# Fitting an antibody to a Neisseria glycosyltransferase

A glutamate just beyond a run of three glycines marks this site on a Neisseria glycosyltransferase family 2 protein. The binder is an antibody Fv, numbered sequentially along its heavy and light chains. Every structure and binding verdict here comes from computation rather than experiment.

Target sequence: MQPLVSVLICAYNVEKYFAQSLAAVVNQTWRNLDILIVDDGSTDGTLAIARRFQEQDSRIRILAQPRNSGLIPSLNIGLDALAKSGGGEYIARTDADDIAAPD

Starting design: VH: EVQLVESGGGVVQPGGSLRLSCVASGFTFSDYSMNWVRQAPGKGLEWVAFVHRRLNIKYYAESVRGRFTISRDDSKNTVFLQMDSLRPEDTAIYYCAKGQRHRHNGRLTVTLDHWGQGTLVTVSS VL: QSALTQPASVSGSPGQSITISCTGTTSDIGDDVEYSWYQQHPGKAPKAIIFDASQRPSGISNRFSGSKFGNTASLTISGLQAEDEADYYCAAFSLTVVALFGGGTKVTVL

The two are predicted to dock like this:
Amino acid sequence: MQPLVSVLICAYNVEKYFAQSLAAVVNQTWRNLDILIVDDGSTDGTLAIARRFQEQDSRIRILAQPRNSGLIPSLNIGLDALAKSGGGEYIARTDADDIAAPD
Amino acid sequence: EVQLVESGGGVVQPGGSLRLSCVASGFTFSDYSMNWVRQAPGKGLEWVAFVHRRLNIKYYAESVRGRFTISRDDSKNTVFLQMDSLRPEDTAIYYCAKGQRHRHNGRLTVTLDHWGQGTLVTVSS
Amino acid sequence: QSALTQPASVSGSPGQSITISCTGTTSDIGDDVEYSWYQQHPGKAPKAIIFDASQRPSGISNRFSGSKFGNTASLTISGLQAEDEADYYCAAFSLTVVALFGGGTKVTVL
Repeated sequence: MQPLVSVLICAYNVEKYFAQSLAAVVNQTWRNLDILIVDDGSTDGTLAIARRFQEQDSRIRILAQPRNSGLIPSLNIGLDALAKSGGGEYIARTDADDIAAPD
Repeated sequence: EVQLVESGGGVVQPGGSLRLSCVASGFTFSDYSMNWVRQAPGKGLEWVAFVHRRLNIKYYAESVRGRFTISRDDSKNTVFLQMDSLRPEDTAIYYCAKGQRHRHNGRLTVTLDHWGQGTLVTVSS
Repeated sequence: QSALTQPASVSGSPGQSITISCTGTTSDIGDDVEYSWYQQHPGKAPKAIIFDASQRPSGISNRFSGSKFGNTASLTISGLQAEDEADYYCAAFSLTVVALFGGGTKVTVL
């Protein structure tokens, strides 16, 4: 039985790498995930990529900000959202342009 | 078998204080976020305060921020609401409610699945 | 004034179906919104009857059903019975809102 892990991803204008980064998270061997994407007011295709993945994986939740506010405000917004919405016992932070190990 | 029993309501003058308690049983208390929800006489439901499961994270309705403090003691299966600087508009039945997580088709949701009977707070002279 | 709009009252005859609407806006309730419904008989605590827009908790009659379309959630009570006479509240939960209740709907069984 895998405990629930919430994966917090803050994204801003990372359309070039985001699909690869997000696919790595979706394909983790740890299957019991809650994947929260905070889009920090992206102006490129970043948000569209997130929504496309969400259509195929209901573990993905998206919080889209109207304007860029920076990484630390985005992290705080994400942590608040996890607290309000039943996020898991463990929170793993991953960068939107990083490729996570498969486990 | 889940039970939530509120207590501590009463009549106080404006500016007074009360402390409400809610004793829980029938579930692993530390696994659940807890809420206070109030209902003024003849009115609808209003969410008041939230305390996170296991972490010291709290949220308040704007109408009570700075005057009310939610807290919990997991060793006693009890959630509290300290109400200070009470006003006539705080007159209500106060319910304790359990925040239930659900996973359906991989999606997380949260509801208030169990409620106590409520305790009446009356603020008047 | 509630950010979730419900009709003040709905009535029906025994055996009929009634529907209660609950409408919000994205600006008031945010994205990724979950709707739930609560029944409250006079003098009693609210009871959850629908979560995740359409799911019933254990012990809730299948006469209660829910749906969602856009920013509107609907509660339908089929086979209306005298015991269904109560107040019904929708509530919204989201990534930004802990709990936001509608103003409530009084259901009268004629």

Each mutant is built from and compared with the reference, the best design so far.

## Heavy CDR-H3 beside target L4 and D34

Is heavy L108→W a gain or a loss for binding? A large predicted loss. The leucine, in CDR-H3, rests against target L4 and D34, whereas the tryptophan mutant cannot be placed reliably on the target. The ring may be too bulky for this spot.

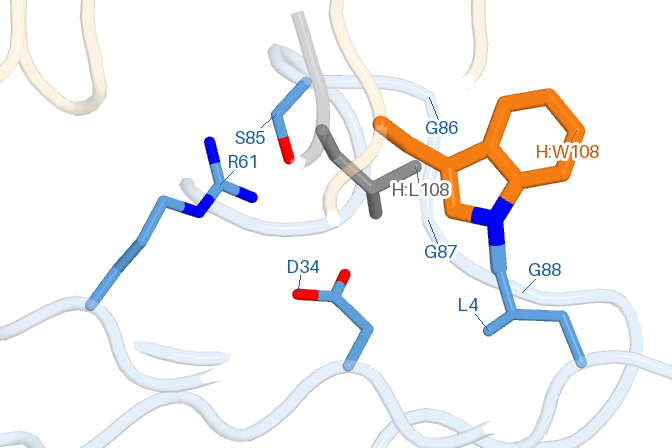
Heavy L108→W near target L4 and D34, with the old side chain gray, the new one orange and target residues blue. Only one of the repeated predictions is pictured each time, with dashes for its possible hydrogen bonds; the text counts only contacts that most of the models share.

After heavy L108→R, does the antibody bind more or less avidly? Far less avidly, the prediction says. Arginine could in principle pair with target D34, yet no dependable bound arrangement emerges. Together with the tryptophan result, this suggests a need for a nonpolar side chain of modest size.

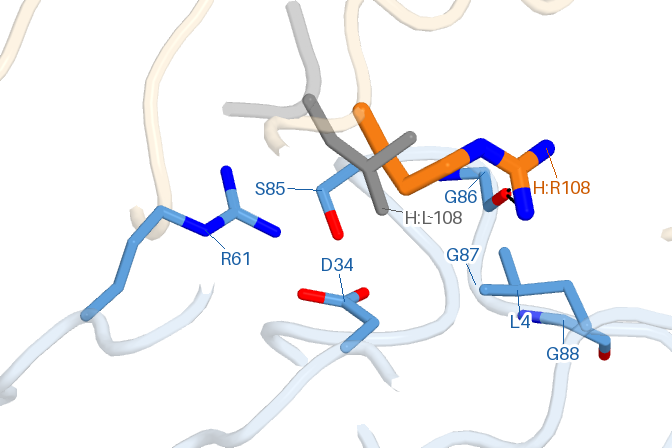
Heavy L108→R near target L4, D34 and R61.

## Around the target helix bearing D80 and K84

Can heavy Y59→E be ordered without worrying about binding? No, binding is predicted to drop. The CDR-H2 tyrosine hydrogen-bonds to target D80 and lies against D80, A83 and K84. Glutamate keeps the K84 contact but brings a negative charge beside D80, which probably repels it. Nearby hydrogen bonds to the target's glycine loop also rearrange.

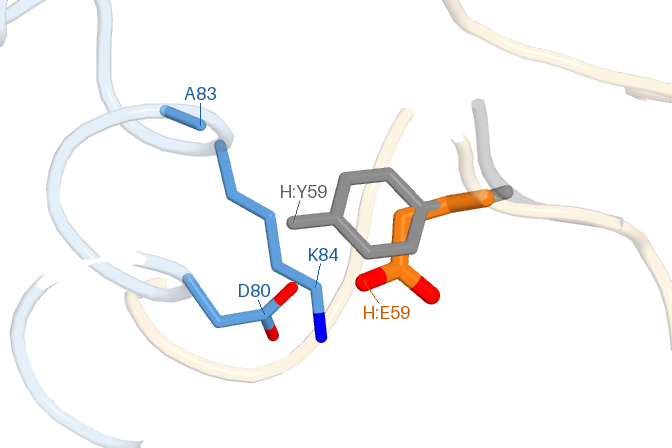
Heavy Y59→E beside target D80, A83 and K84.

Is complex formation favoured or disfavoured by heavy I57→V with heavy G99→Q? Favoured in the model, and this mutant becomes the reference. In CDR-H2, the shorter valine only grazes target A83, where isoleucine sat snugly. In CDR-H3, glutamine reaches lightly to target K84 and G86, where glycine had no lasting contact. That added reach may help, but neither mutation is tested alone.

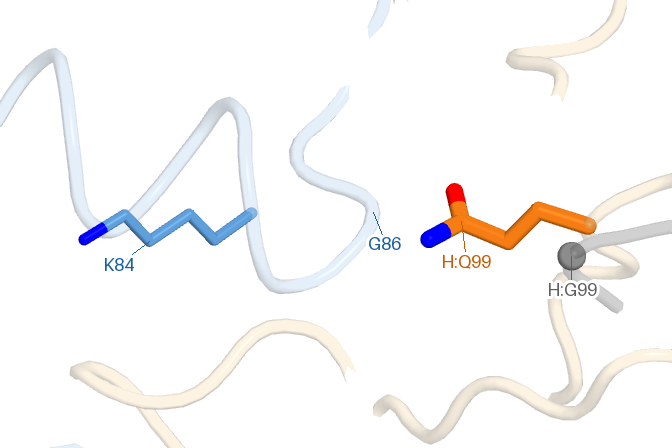
Heavy G99→Q beside target K84 and G86.

## The light-chain rim and the target's glycine loop

Tighter or looser binding after light D31→N? Neither, really, as computed, so the reference stands. This CDR-L1 position has no steady hold on the target with either side chain, which may be why removing its charge matters little.

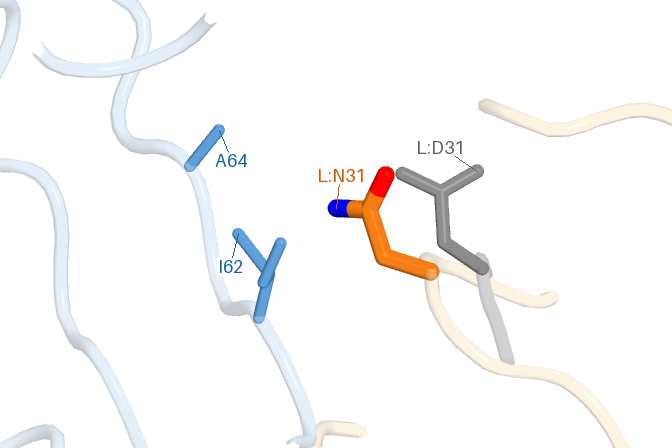
Light D31→N with target I62 and A64.

Does heavy D31→F with heavy R101→Y strengthen, weaken or preserve binding? Weakens it, by the computed estimate. Heavy position 31, in CDR-H1, makes no lasting contact before or after. Heavy R101, in CDR-H3, hydrogen-bonds to the backbone of target G86 and G87 and forms a salt bridge with E89. Tyrosine merely brushes target L4, G86 and E89, and heavy R53 loses its bond to target G88. The missing arginine is the likelier cause, though this pair cannot establish that.

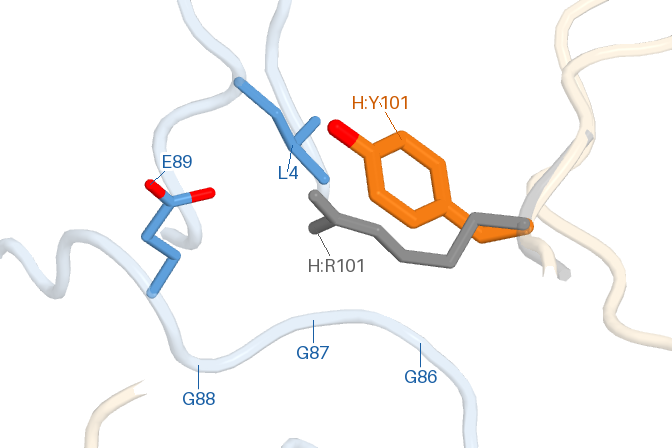
Heavy R101→Y among target L4, G86, G87 and E89.

Is heavy R101→S alone a gain or a loss? A predicted loss. Serine keeps only a faint contact with target G86, and heavy R53 again lets go of target G88. With the position isolated, it appears that the loop suits arginine's long reach and charged tip, which can serve backbone carbonyls and a carboxylate together.

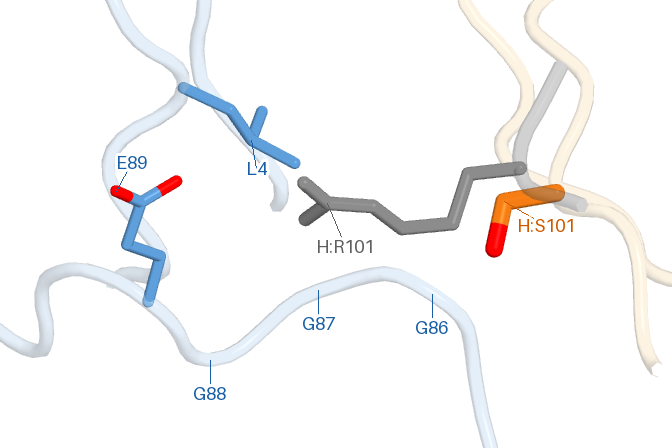
Heavy R101→S beside target G86, G87 and E89.

After heavy Y59→N with heavy R103→S, is binding more or less avid? Much less avid by prediction, with no trustworthy model of the complex. In the reference, the tyrosine bonds to target D80, while heavy R103 in CDR-H3 bonds to target N32 and the L33 backbone. Shortening both plausibly releases separate anchors at once, although their shares of the loss are unknown.

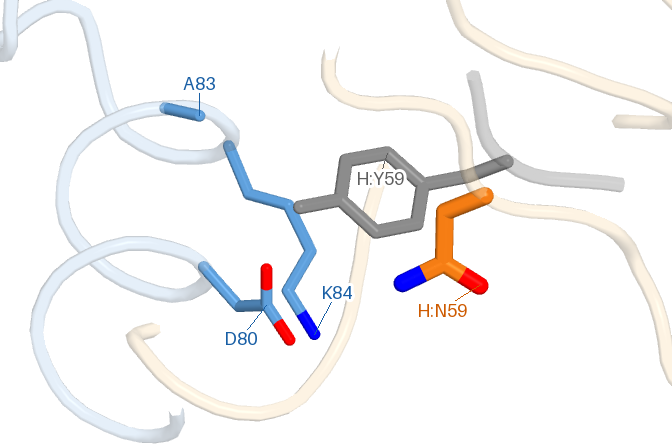
Heavy Y59→N beside target D80, A83 and K84.

Can heavy R54→E with heavy R101→H be ordered without risk to binding? No, it is expected to fall sharply. Both arginines form salt bridges with target E89. Glutamate at heavy 54, in CDR-H2, only skims E89, histidine only skims target G86, and heavy R53 loses its own bridge to E89. Stripping positive charge from around this acidic residue probably explains the fall.

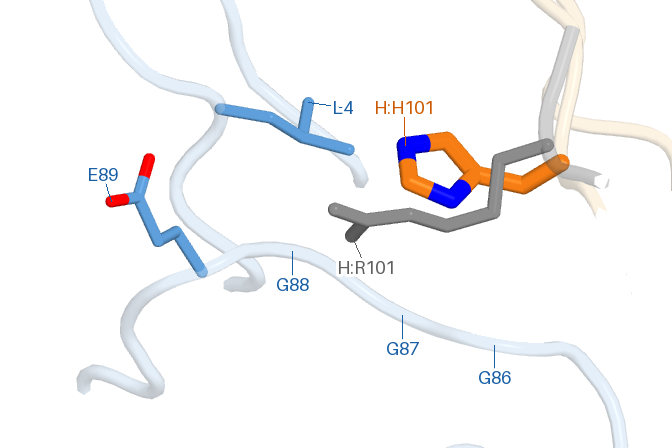
Heavy R101→H near target G86, G87 and E89.

Does heavy R54→K favour or disfavour complex formation? Neither, in the model, and the reference keeps its arginine. Lysine retains the charge but trades the salt bridge for a glancing contact with target E89. That particular bridge therefore seems dispensable, at least while the position stays positive.

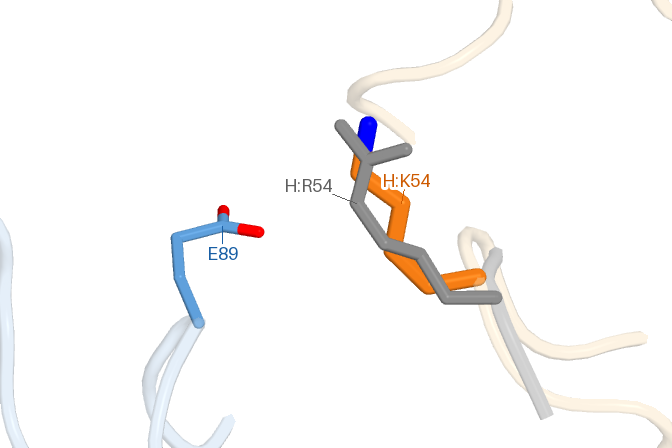
Heavy R54→K beside target E89.

## Across heavy CDR-H2 and CDR-H3

Tighter or looser after heavy L55→R? Tighter, as predicted, and the mutation joins the reference. The CDR-H2 leucine has no steady target contact, whereas arginine lightly meets target L79, L82, A83 and I91. Heavy R101 also settles against target L4. The longer side chain may help by bringing hydrogen-bond donors within reach of the helix backbone.

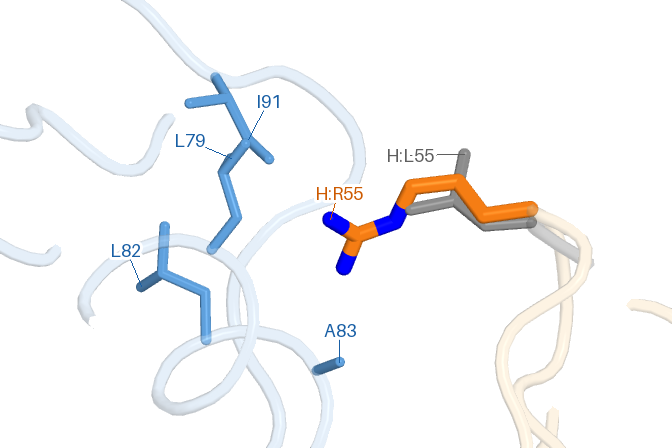
Heavy L55→R near target L79, L82, A83 and I91.

What is the best estimate for heavy R55→Y with heavy R103→L: stronger, weaker or preserved binding? Weaker, by this prediction. Tyrosine gives up the light contacts of heavy R55. Leucine cannot make the side-chain hydrogen bonds to target N32 and L33, and only grazes N32. Heavy R101 also loses its target L4 contact and G86 bond, although heavy L108 gains contact with target G87. Either lost arginine could be responsible.

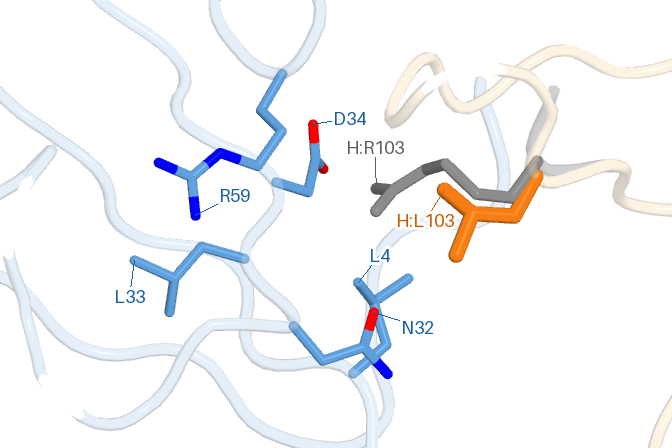
Heavy R103→L near target N32, L33 and D34.

Would you call heavy R54→S with heavy Y59→S a gain or a loss? The model indicates a loss. The salt bridge from heavy 54 to target E89 and the bond from heavy 59 to target D80 both vanish, and light T96 loses its backbone bond to target K84. Heavy F50 and V57 gain contacts with the helix, apparently too little to compensate.

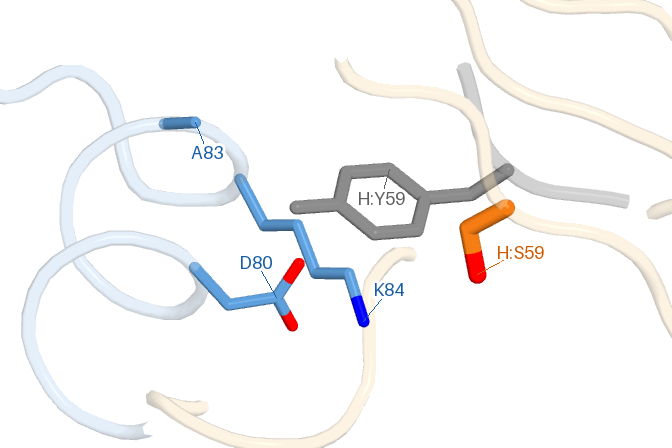
Heavy Y59→S beside target D80, A83 and K84.

With heavy Y59→K and heavy G106→S, does the antibody bind more or less avidly? Far less avidly, as modelled, and its placement becomes uncertain. Lysine might complement target D80, but it lacks the ring that lies along the helix. Heavy G106, in CDR-H3, just brushes target S58 and R59 and may permit a turn that serine resists. Without a reliable structure, both explanations remain guesses.

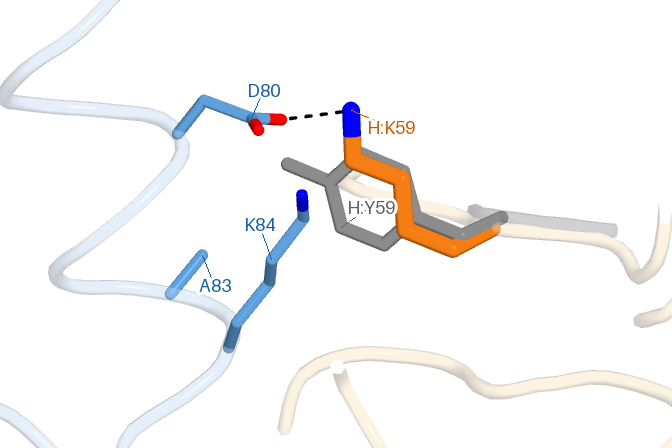
Heavy Y59→K beside target D80, A83 and K84.

Is it safe for binding to order heavy G106→N with heavy L108→D? No, a steep drop is predicted, and no credible complex emerges. Aspartate would put a negative charge where leucine meets target L4 and the acidic D34. That fits the earlier results at heavy 108, though losing the flexible glycine may contribute.

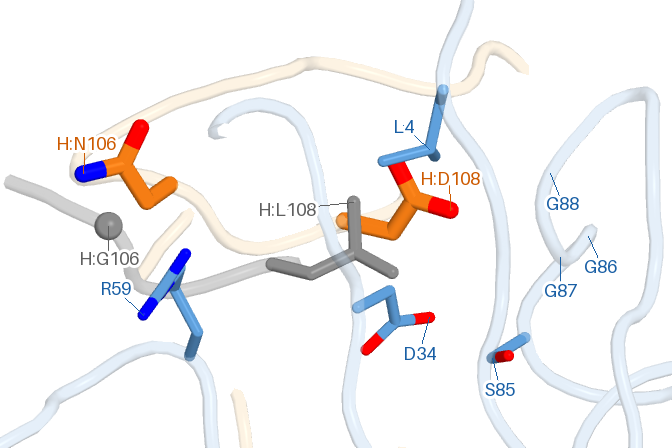
Heavy L108→D and G106→N near target L4, D34 and R59.

## The CDR-H3 base and light CDR-L1

Is complex formation favoured or disfavoured by heavy D113→L with light E34→R? Favoured, by prediction, and both mutations are kept. Heavy 113, in CDR-H3, has no steady target contact in either form. Light 34, in CDR-L1, goes from no lasting contact to a slight one with target R61, which hardly explains a gain, since both are now positive. However, nearby light D32 acquires hydrogen bonds to target Q54 and the I62 backbone. The benefit may thus be indirect, and it cannot be assigned to one mutation.

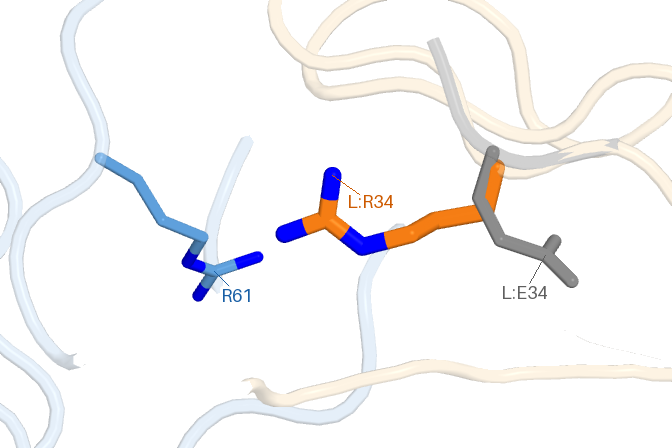
Light E34→R beside target R61.

## The whole interface

This last mutant is the best overall, with predicted binding far better than at the start. It carries heavy L55→R, I57→V, G99→Q and D113→L, plus light E34→R.

Final design: VH: EVQLVESGGGVVQPGGSLRLSCVASGFTFSDYSMNWVRQAPGKGLEWVAFVHRRRNVKYYAESVRGRFTISRDDSKNTVFLQMDSLRPEDTAIYYCAKQQRHRHNGRLTVTLLHWGQGTLVTVSS VL: QSALTQPASVSGSPGQSITISCTGTTSDIGDDVRYSWYQQHPGKAPKAIIFDASQRPSGISNRFSGSKFGNTASLTISGLQAEDEADYYCAAFSLTVVALFGGGTKVTVL

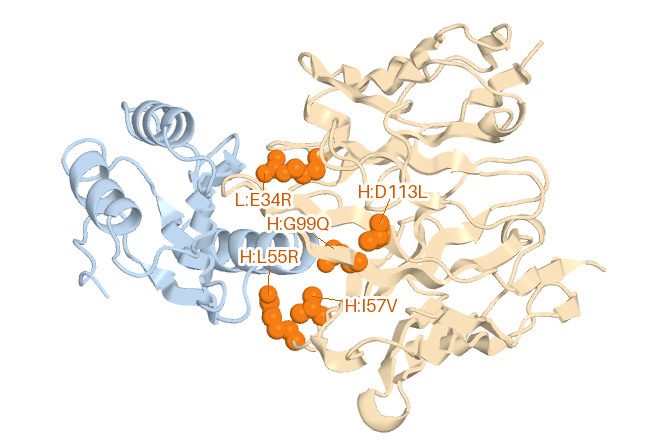
The final complex, with the target pale blue, the binder pale orange and side chains that differ from the start as orange spheres.

The predictions favour long hydrogen-bond donors facing the target's backbone. In the final model, heavy R53 and R101 hold the glycine loop, heavy R103 bonds to target N32 and L33, and heavy R55 and Q99 reach the backbone of target L79 and K84 respectively. Heavy R101 supplies the salt bridge that remains with target E89, while heavy 54 tolerates lysine.

They also favour tyrosine at heavy 59 against target D80 and K84, and leucine at heavy 108 beside target D34. Light D32 adds polar contacts at the rim. Heavy F50, H52 and V110 and light L95, T96 and V98 complete much of the contact surface, although no mutant tests them.

By these predictions, a design should avoid bulky or charged residues at heavy 108, an acid facing target D80, and replacement of heavy R101. Changes at heavy R103 and G106 also warrant caution, though the evidence there comes only from paired mutations.